A helical minibinder and its variants against an Acinetobacter SPOR domain protein

The starting design is a 91-residue helical minibinder that sits against the strands and neighboring loops of a SPOR domain-containing protein from Acinetobacter. All structures and outcomes described here are computed predictions, untested by experiment.

Target sequence: EKRQAEADKKAAEAKRQAEAEKKAEAEKARELLENGDKKWMVQVALAANQANADAVVSKLRAKGYKVTTSPTSKGIRIMVGPAKDRDTADAARKKITSDSSLNMKSAWVIDWVPLDQR

Starting design: SRREEAIYEILSVYAQQFFNAYVERDDEGELARATARFVRRFRGYLLEFYPGLRESSLKGALARAIEAIKRNGVFTAESIIDELLKVLAAQ

Structure prediction before any mutation:
């Protein structure tokens, strides 16, 4: 009884700490994006859930791409970037669309602003 | 061919625009109005190639493309292009 109660308390504290760290990370990322310029990205897909997003992200990262995801009301937007300017993003788009092993022929450049800035 | 390349380019541009509209517009009424304007313009560019092309067929293709997320768990502009190509092939 006493050992179980202490184990439960420790598990709850770990969960609270993990949630607090995730929230702090999200707030820090939001503040950085709100104070920065537009981000040029190559949009590749919208995933229905995190598991589908993880699969697409894994494929892109295995090829060496920097991948950013962004939640939306329709799913998880998957993008390659950020790139420093539009020309750099367009070069990445051409590389992605020409890589037959990726099968992402319809990737395209967008100017991305975080959802909380819209 | 040159004609096919031009048609695919038009399809690609408009599929990307619709994808963005779908992701960005949460309000169903606003999305419906944007879809209607999009379909009208897209048809306008393709009428010289496909004079029998109907707006209702294009709206149906976009609706089917959106449903692909339920089947595949992933939605792309290629999903939209594939459904639009099916409509054009039926002309």

From the binder's first helix, Phe19, Tyr22 and Val23 gather around target Leu46, Gln16 rests on target Trp108, and Glu24 forms a salt bridge with target Arg77. In the following loop, binder Arg25 and Asp26 hydrogen-bond to target Lys74 and Ser73, respectively. A later binder loop pairs backbone to backbone with the target, Gly73 with Ala48 and Phe75 with Leu46. On either side of that loop, binder Ile69 meets target Leu46 and Ala48, and binder Ala77 lies against target Trp108.

The first mutant changes binder Tyr22 to Arg and is predicted to bind far more weakly. The tyrosine lies against target Leu46 and Lys74 and makes a backbone hydrogen bond with the latter. With arginine, no reliable pose emerges. A flexible, positive side chain is probably a poor substitute for a ring between a leucine and a lysine.

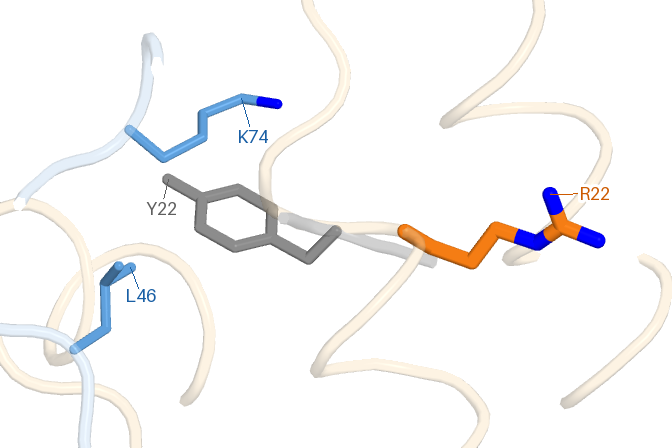
Tyr22 to Arg, laid onto the earlier pose, with the old side chain gray, the new one orange, and target Leu46 and Lys74 blue. Dashes in these pictures mark polar contacts in a single prediction; the discussion ignores those that don't recur across predictions.

Changing binder Phe19 to Ile is expected to reduce affinity. Phenylalanine spans target strand residues Gln43, Ala45 and Leu46, whereas the mutant cannot be placed with confidence. Isoleucine is also hydrophobic, which suggests that the reach and flat face of the ring matter.

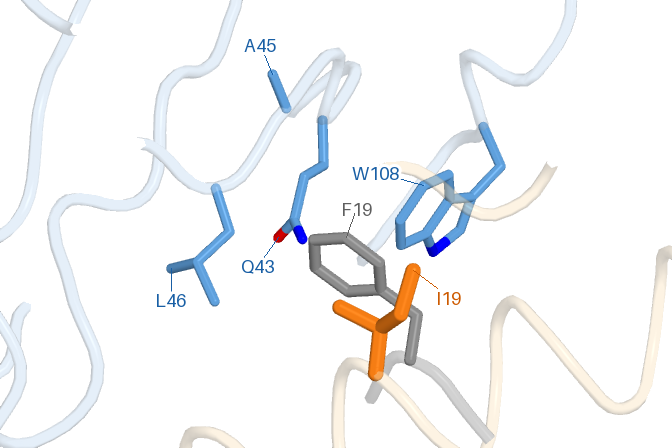
Phe19 to Ile, with target Gln43, Ala45, Leu46 and Trp108.

At the same position, Phe19 to Leu is predicted to be severely damaging. Again the ring that covers the target strand is gone and the binding pose is uncertain. Neither aliphatic shape appears to replace it, though why leucine fares worse than isoleucine is unclear.

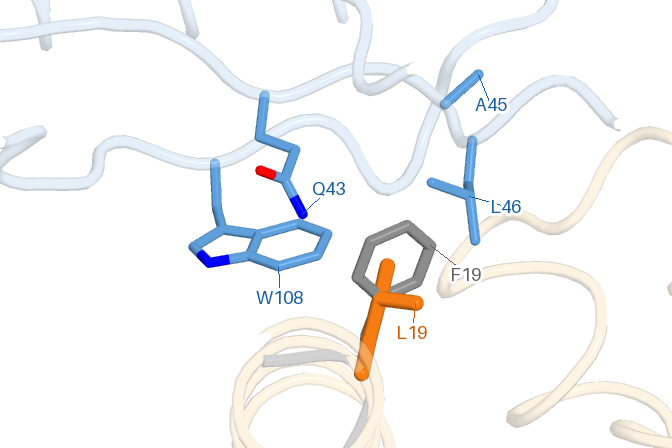
Phe19 to Leu, laid onto the earlier pose beside target Gln43, Ala45, Leu46 and Trp108.

With Thr76 to Trp, the binder is much less likely to bind, by the model. Threonine rests on target Ala45, within the loop that pairs with the target backbone. The mutant has no dependable pose, plausibly because an indole cannot fit where the chains run so close.

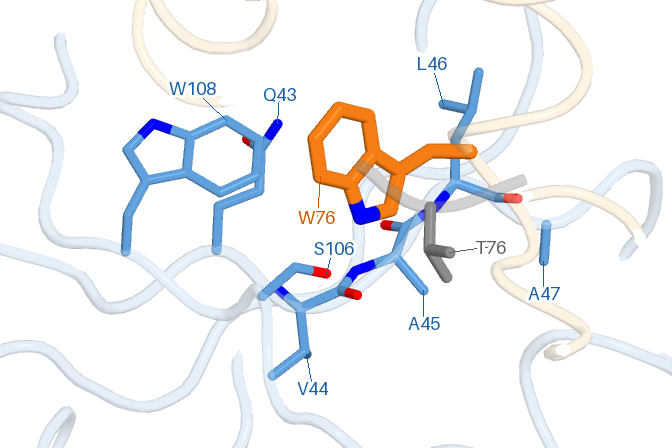
Thr76 to Trp, laid onto the earlier pose near target Gln43 through Ala47, Ser106 and Trp108.

Shortening binder Val23 to Ala is predicted to weaken binding. Valine reaches from the first helix to target Leu46, Thr72 and Arg77, while alanine retains only Leu46. The branches of valine seem to fill space between these strand residues that a lone methyl leaves open.

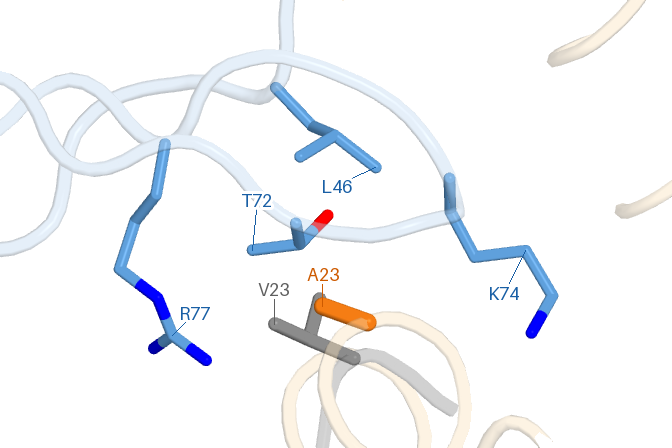
Val23 to Ala, with target Leu46, Thr72, Lys74 and Arg77.

Glu78 to Asp, in the binder's fourth helix, is expected to enhance affinity. Glutamate only grazes target Lys105 and Ser106. Aspartate settles against both, hydrogen-bonds to their backbone and also bonds to the serine side chain. The charge is unchanged, so the gain likely comes from a shorter side chain placing its carboxylate where this target loop can receive it. This mutant becomes the running best.

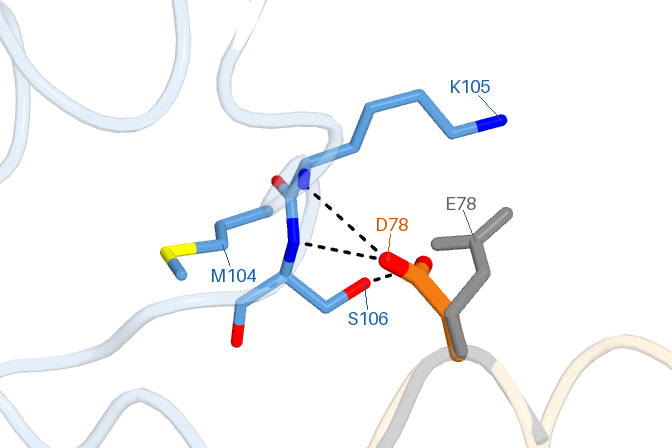
Glu78 to Asp, with target Met104, Lys105 and Ser106.

The next mutant combines Tyr8 to Arg and Asn20 to His in the binder's first helix, and is predicted to bind more weakly than the running best. Position 8 gives up a faint contact with target Ser106, and position 20 trades a hydrogen bond to target Arg77 for a glancing touch on target Glu25. The binder shifts, and its Asp78 no longer nestles against Ser106. Neither substitution can be blamed alone.

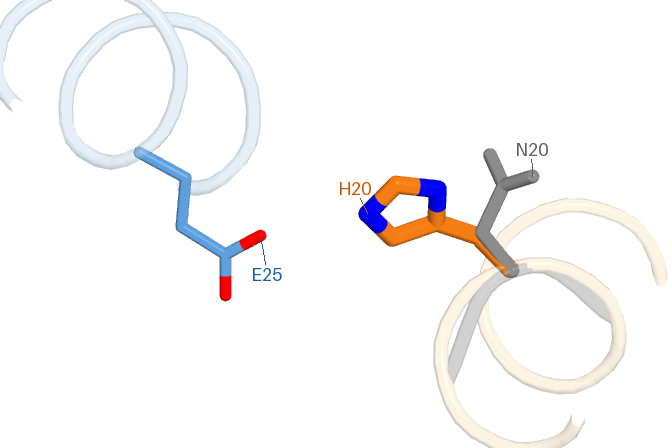
Asn20 to His near target Glu25, with the old binder laid onto the new pose.

Ala77 to Gln, in the binder's fourth helix, is expected to reduce affinity sharply. Alanine sits against target Trp108; glutamine lies on target Ser106 instead, and the pose moves. A small side chain may be what lets this helix approach the tryptophan closely.

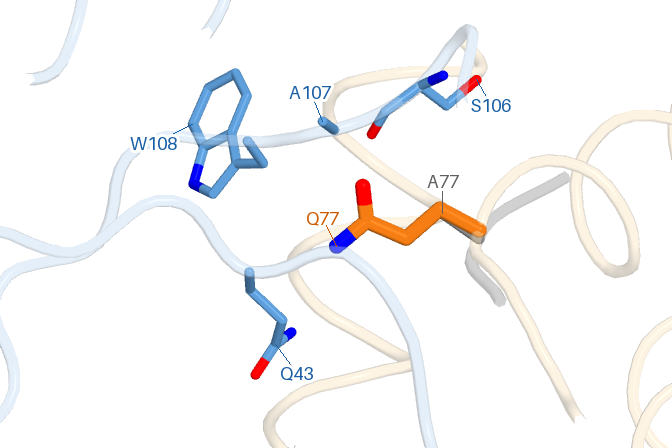
Ala77 to Gln, with target Gln43, Ser106, Ala107 and Trp108.

Changing Phe75 to Leu gives a binder predicted to bind more tightly. In this loop position, both residues lean on target Leu46 and share a backbone hydrogen bond with it, so the contacts do not explain the gain. Leu75 joins Asp78 in the running best.

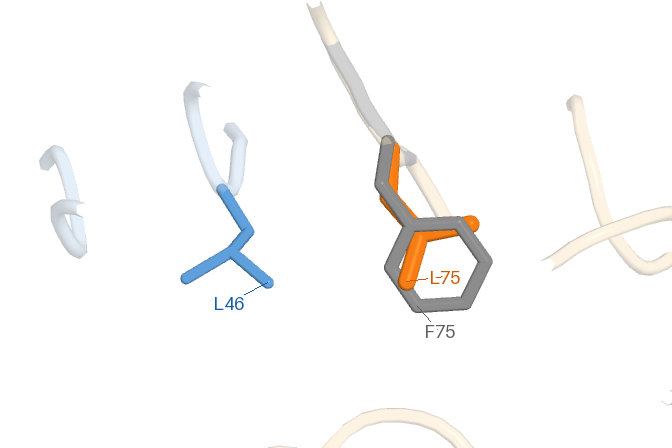
Phe75 to Leu beside target Leu46, with the old binder laid onto the new pose.

Binder Phe19 to Leu, repeated on this new background, is again predicted to be highly damaging. Here phenylalanine covers target Gln43, Ala45, Leu46 and Trp108, while leucine scarcely reaches Gln43. Binder Asn20 also loses its hydrogen bond to target Arg77. The comparison supports the view that this patch needs a broad ring.

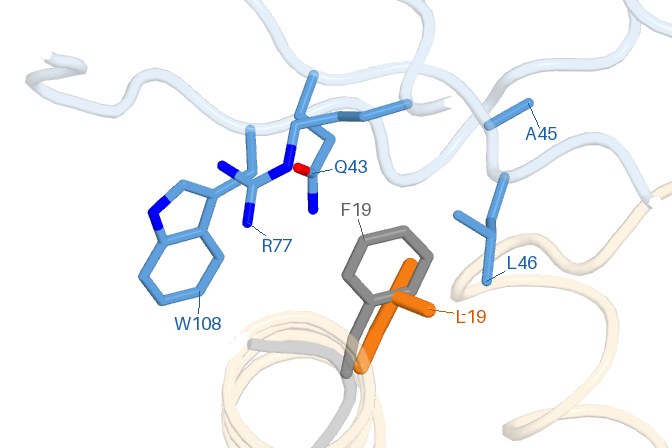
Phe19 to Leu, with target Gln43, Ala45, Leu46, Arg77 and Trp108.

Together, Arg3 to Glu in the binder's first helix and Arg41 to Lys in its second are predicted to be tolerated, with little change in affinity. Neither position holds a lasting contact with the target before or after. The pair is not carried forward.

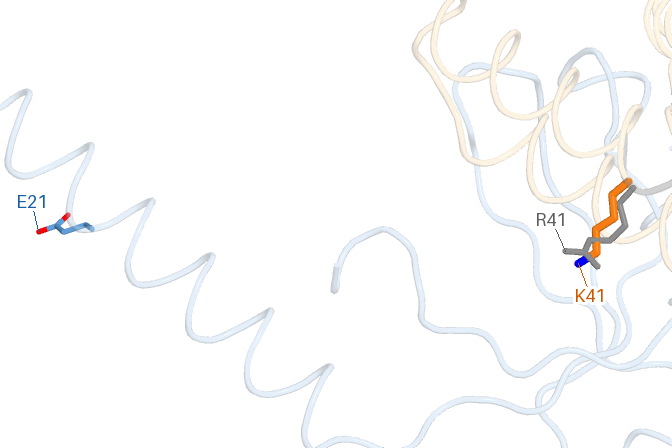
Arg41 to Lys, with target Glu21.

Changing binder Glu24 to His leaves predicted affinity about the same. The salt bridge to target Arg77 becomes a hydrogen bond, and binder Asn20 loses its own bond to that arginine. A negative charge thus appears dispensable here, although the running best keeps glutamate.

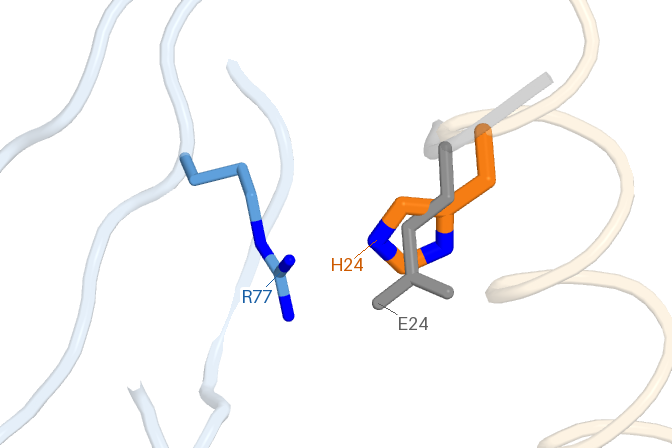
Glu24 to His, with target Arg77.

Glu24 to Tyr is likewise expected to make little difference to binding. Tyrosine replaces the salt bridge by lying along target Arg77 and hydrogen-bonding to it, while binder Phe49 picks up a contact with target Lys10. These may simply offset the lost charge pair, and the substitution is not kept.

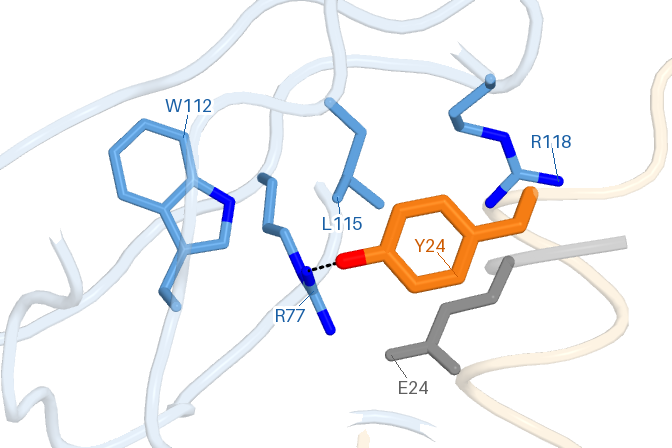
Glu24 to Tyr, with target Arg77, Trp112, Leu115 and Arg118.

Asp78 to Tyr makes the binder far less likely to bind, by the model. In the running best, aspartate sits against target Ser106, whereas the tyrosine mutant finds no convincing pose. Taken with the result for glutamate, this suggests that the target loop suits a short hydrogen-bond acceptor.

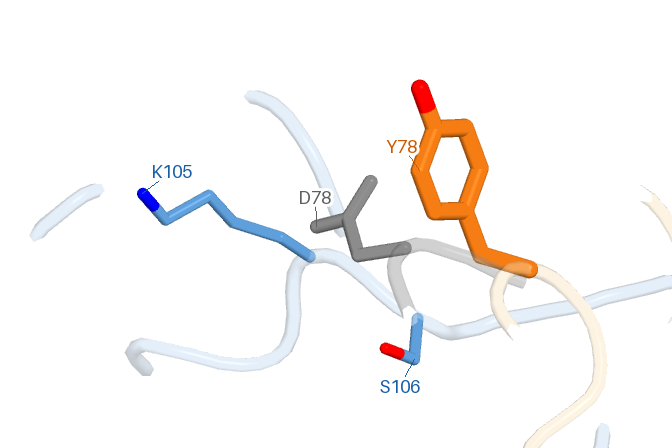
Asp78 to Tyr, with target Lys105 and Ser106.

In the binder's backbone-pairing loop, Thr76 to His is expected to reduce affinity greatly. Threonine's firm contact with target Ala45 gives way to light brushes with target Val44, Ala45 and Met104. Binder Val74 gains a contact with target Val56, but binder Asn20 loses its bond to target Arg77. As with tryptophan, a ring seems too bulky for the site.

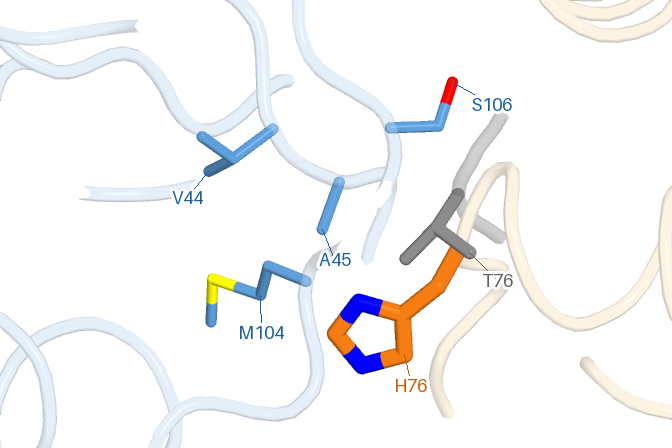
Thr76 to His, with target Val44, Ala45, Met104 and Ser106.

Ser12 to Gln, in the binder's first helix, is predicted to be advantageous. Serine makes no persistent contact, but glutamine hydrogen-bonds to target Ser106, and binder Gln16 gains a bond to that residue's backbone. The extra length presumably carries a polar group across a gap that serine cannot span. Gln12 enters the running best.

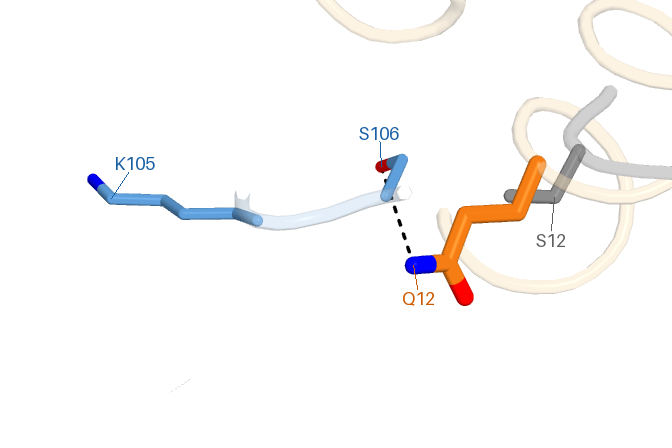
Ser12 to Gln, with target Lys105 and Ser106.

A binder carrying both Gln16 to Glu and Ala77 to Leu is predicted to bind much more weakly. Glu16 stays on target Trp108 but lacks the bond to the backbone of target Ser106, and binder Gln12 loses its bond to that serine too. Leu77 touches Ser106 and Trp108, as alanine does. Loss of the amide donor, crowding by leucine or both could be responsible.

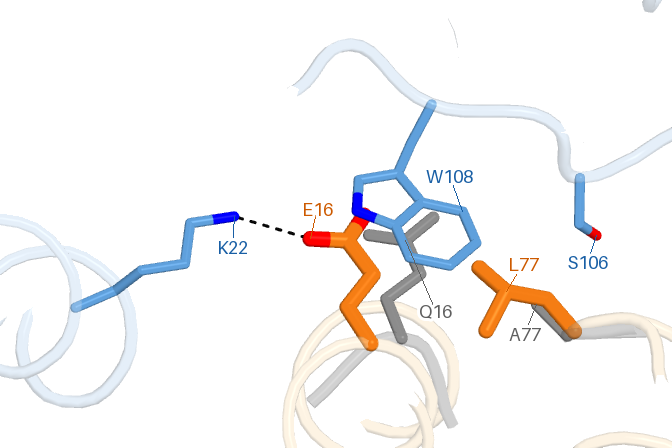
Gln16 to Glu and Ala77 to Leu, with target Lys22, Ser106 and Trp108.

Ala6 to Ile, early in the binder's first helix, is predicted to be neutral. Alanine only skims target Ala11 and isoleucine makes no stable contact, so the position appears peripheral. The running best is unchanged.

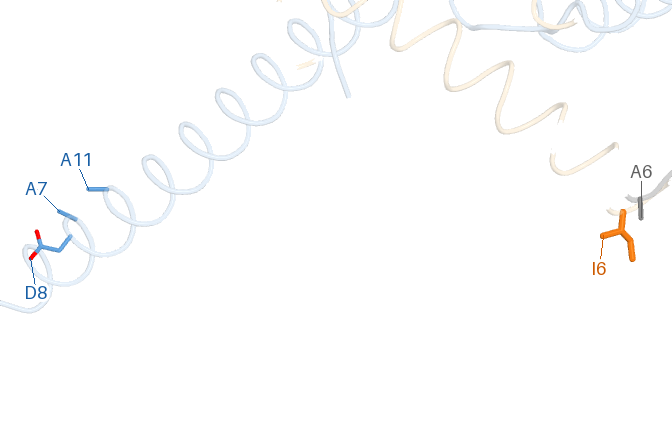
Ala6 to Ile, with target Ala7, Asp8 and Ala11.

Pairing Phe38 to Ile in the binder's second helix with Ile69 to Phe in its third is expected to enhance affinity. Position 38 has no sustained target contact in either form. Ile69 meets only target Ala48 in the running best, whereas phenylalanine extends over target Leu46, Ala47 and Ala48. Meanwhile, binder Gln16 loses its bond to the backbone of target Ser106, and binder Val74 leaves target Ala47. The ring's wider coverage is a plausible cause of the gain, but the substitutions are not tested separately. Both are kept.

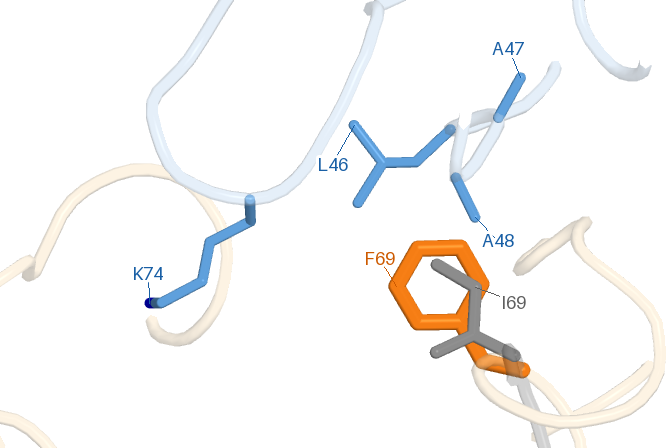
Ile69 to Phe, with target Leu46, Ala47, Ala48 and Lys74.

This last mutant is the best design overall. It carries Ser12 to Gln, Phe38 to Ile, Ile69 to Phe, Phe75 to Leu and Glu78 to Asp, has a confidently modelled interface, and is predicted to bind far more tightly than the starting design.

Final design: SRREEAIYEILQVYAQQFFNAYVERDDEGELARATARIVRRFRGYLLEFYPGLRESSLKGALARAIEAFKRNGVLTADSIIDELLKVLAAQ

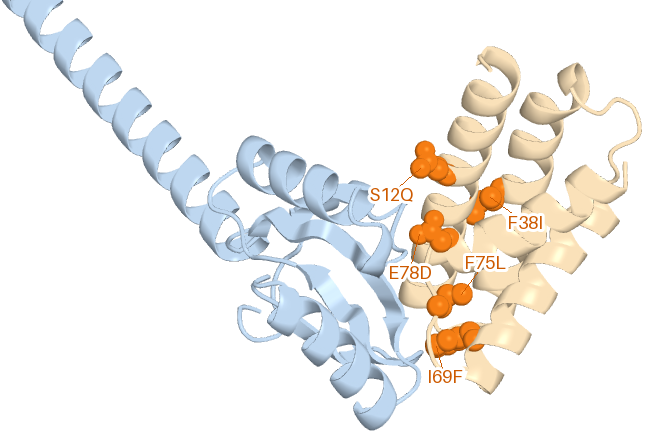
The whole final complex, with the target pale blue, the binder pale orange and the side chains that differ from the start as orange spheres.

Against this target, the predictions favor a binder that covers the strand around target Leu46 with well-fitted nonpolar side chains while pairing with its backbone. On the binder, that means aromatic rings at 19 and 22, valine rather than alanine at 23, and leucine at 75. Phenylalanine at 69 is favored at least in company with isoleucine at 38. The target loop around Ser106 calls for polar groups of matching length: a short aspartate at binder position 78 and a longer glutamine at 12. Opposite target Arg77, binder position 24 accepts glutamate, histidine or tyrosine, each able to bond to the arginine.

The predictions also favor compact residues where the chains come close, with threonine at binder position 76 and alanine at 77. The substitutions to avoid are aliphatic replacements for Phe19, arginine at 22, rings at 76 or 78, and a longer side chain such as glutamine at 77.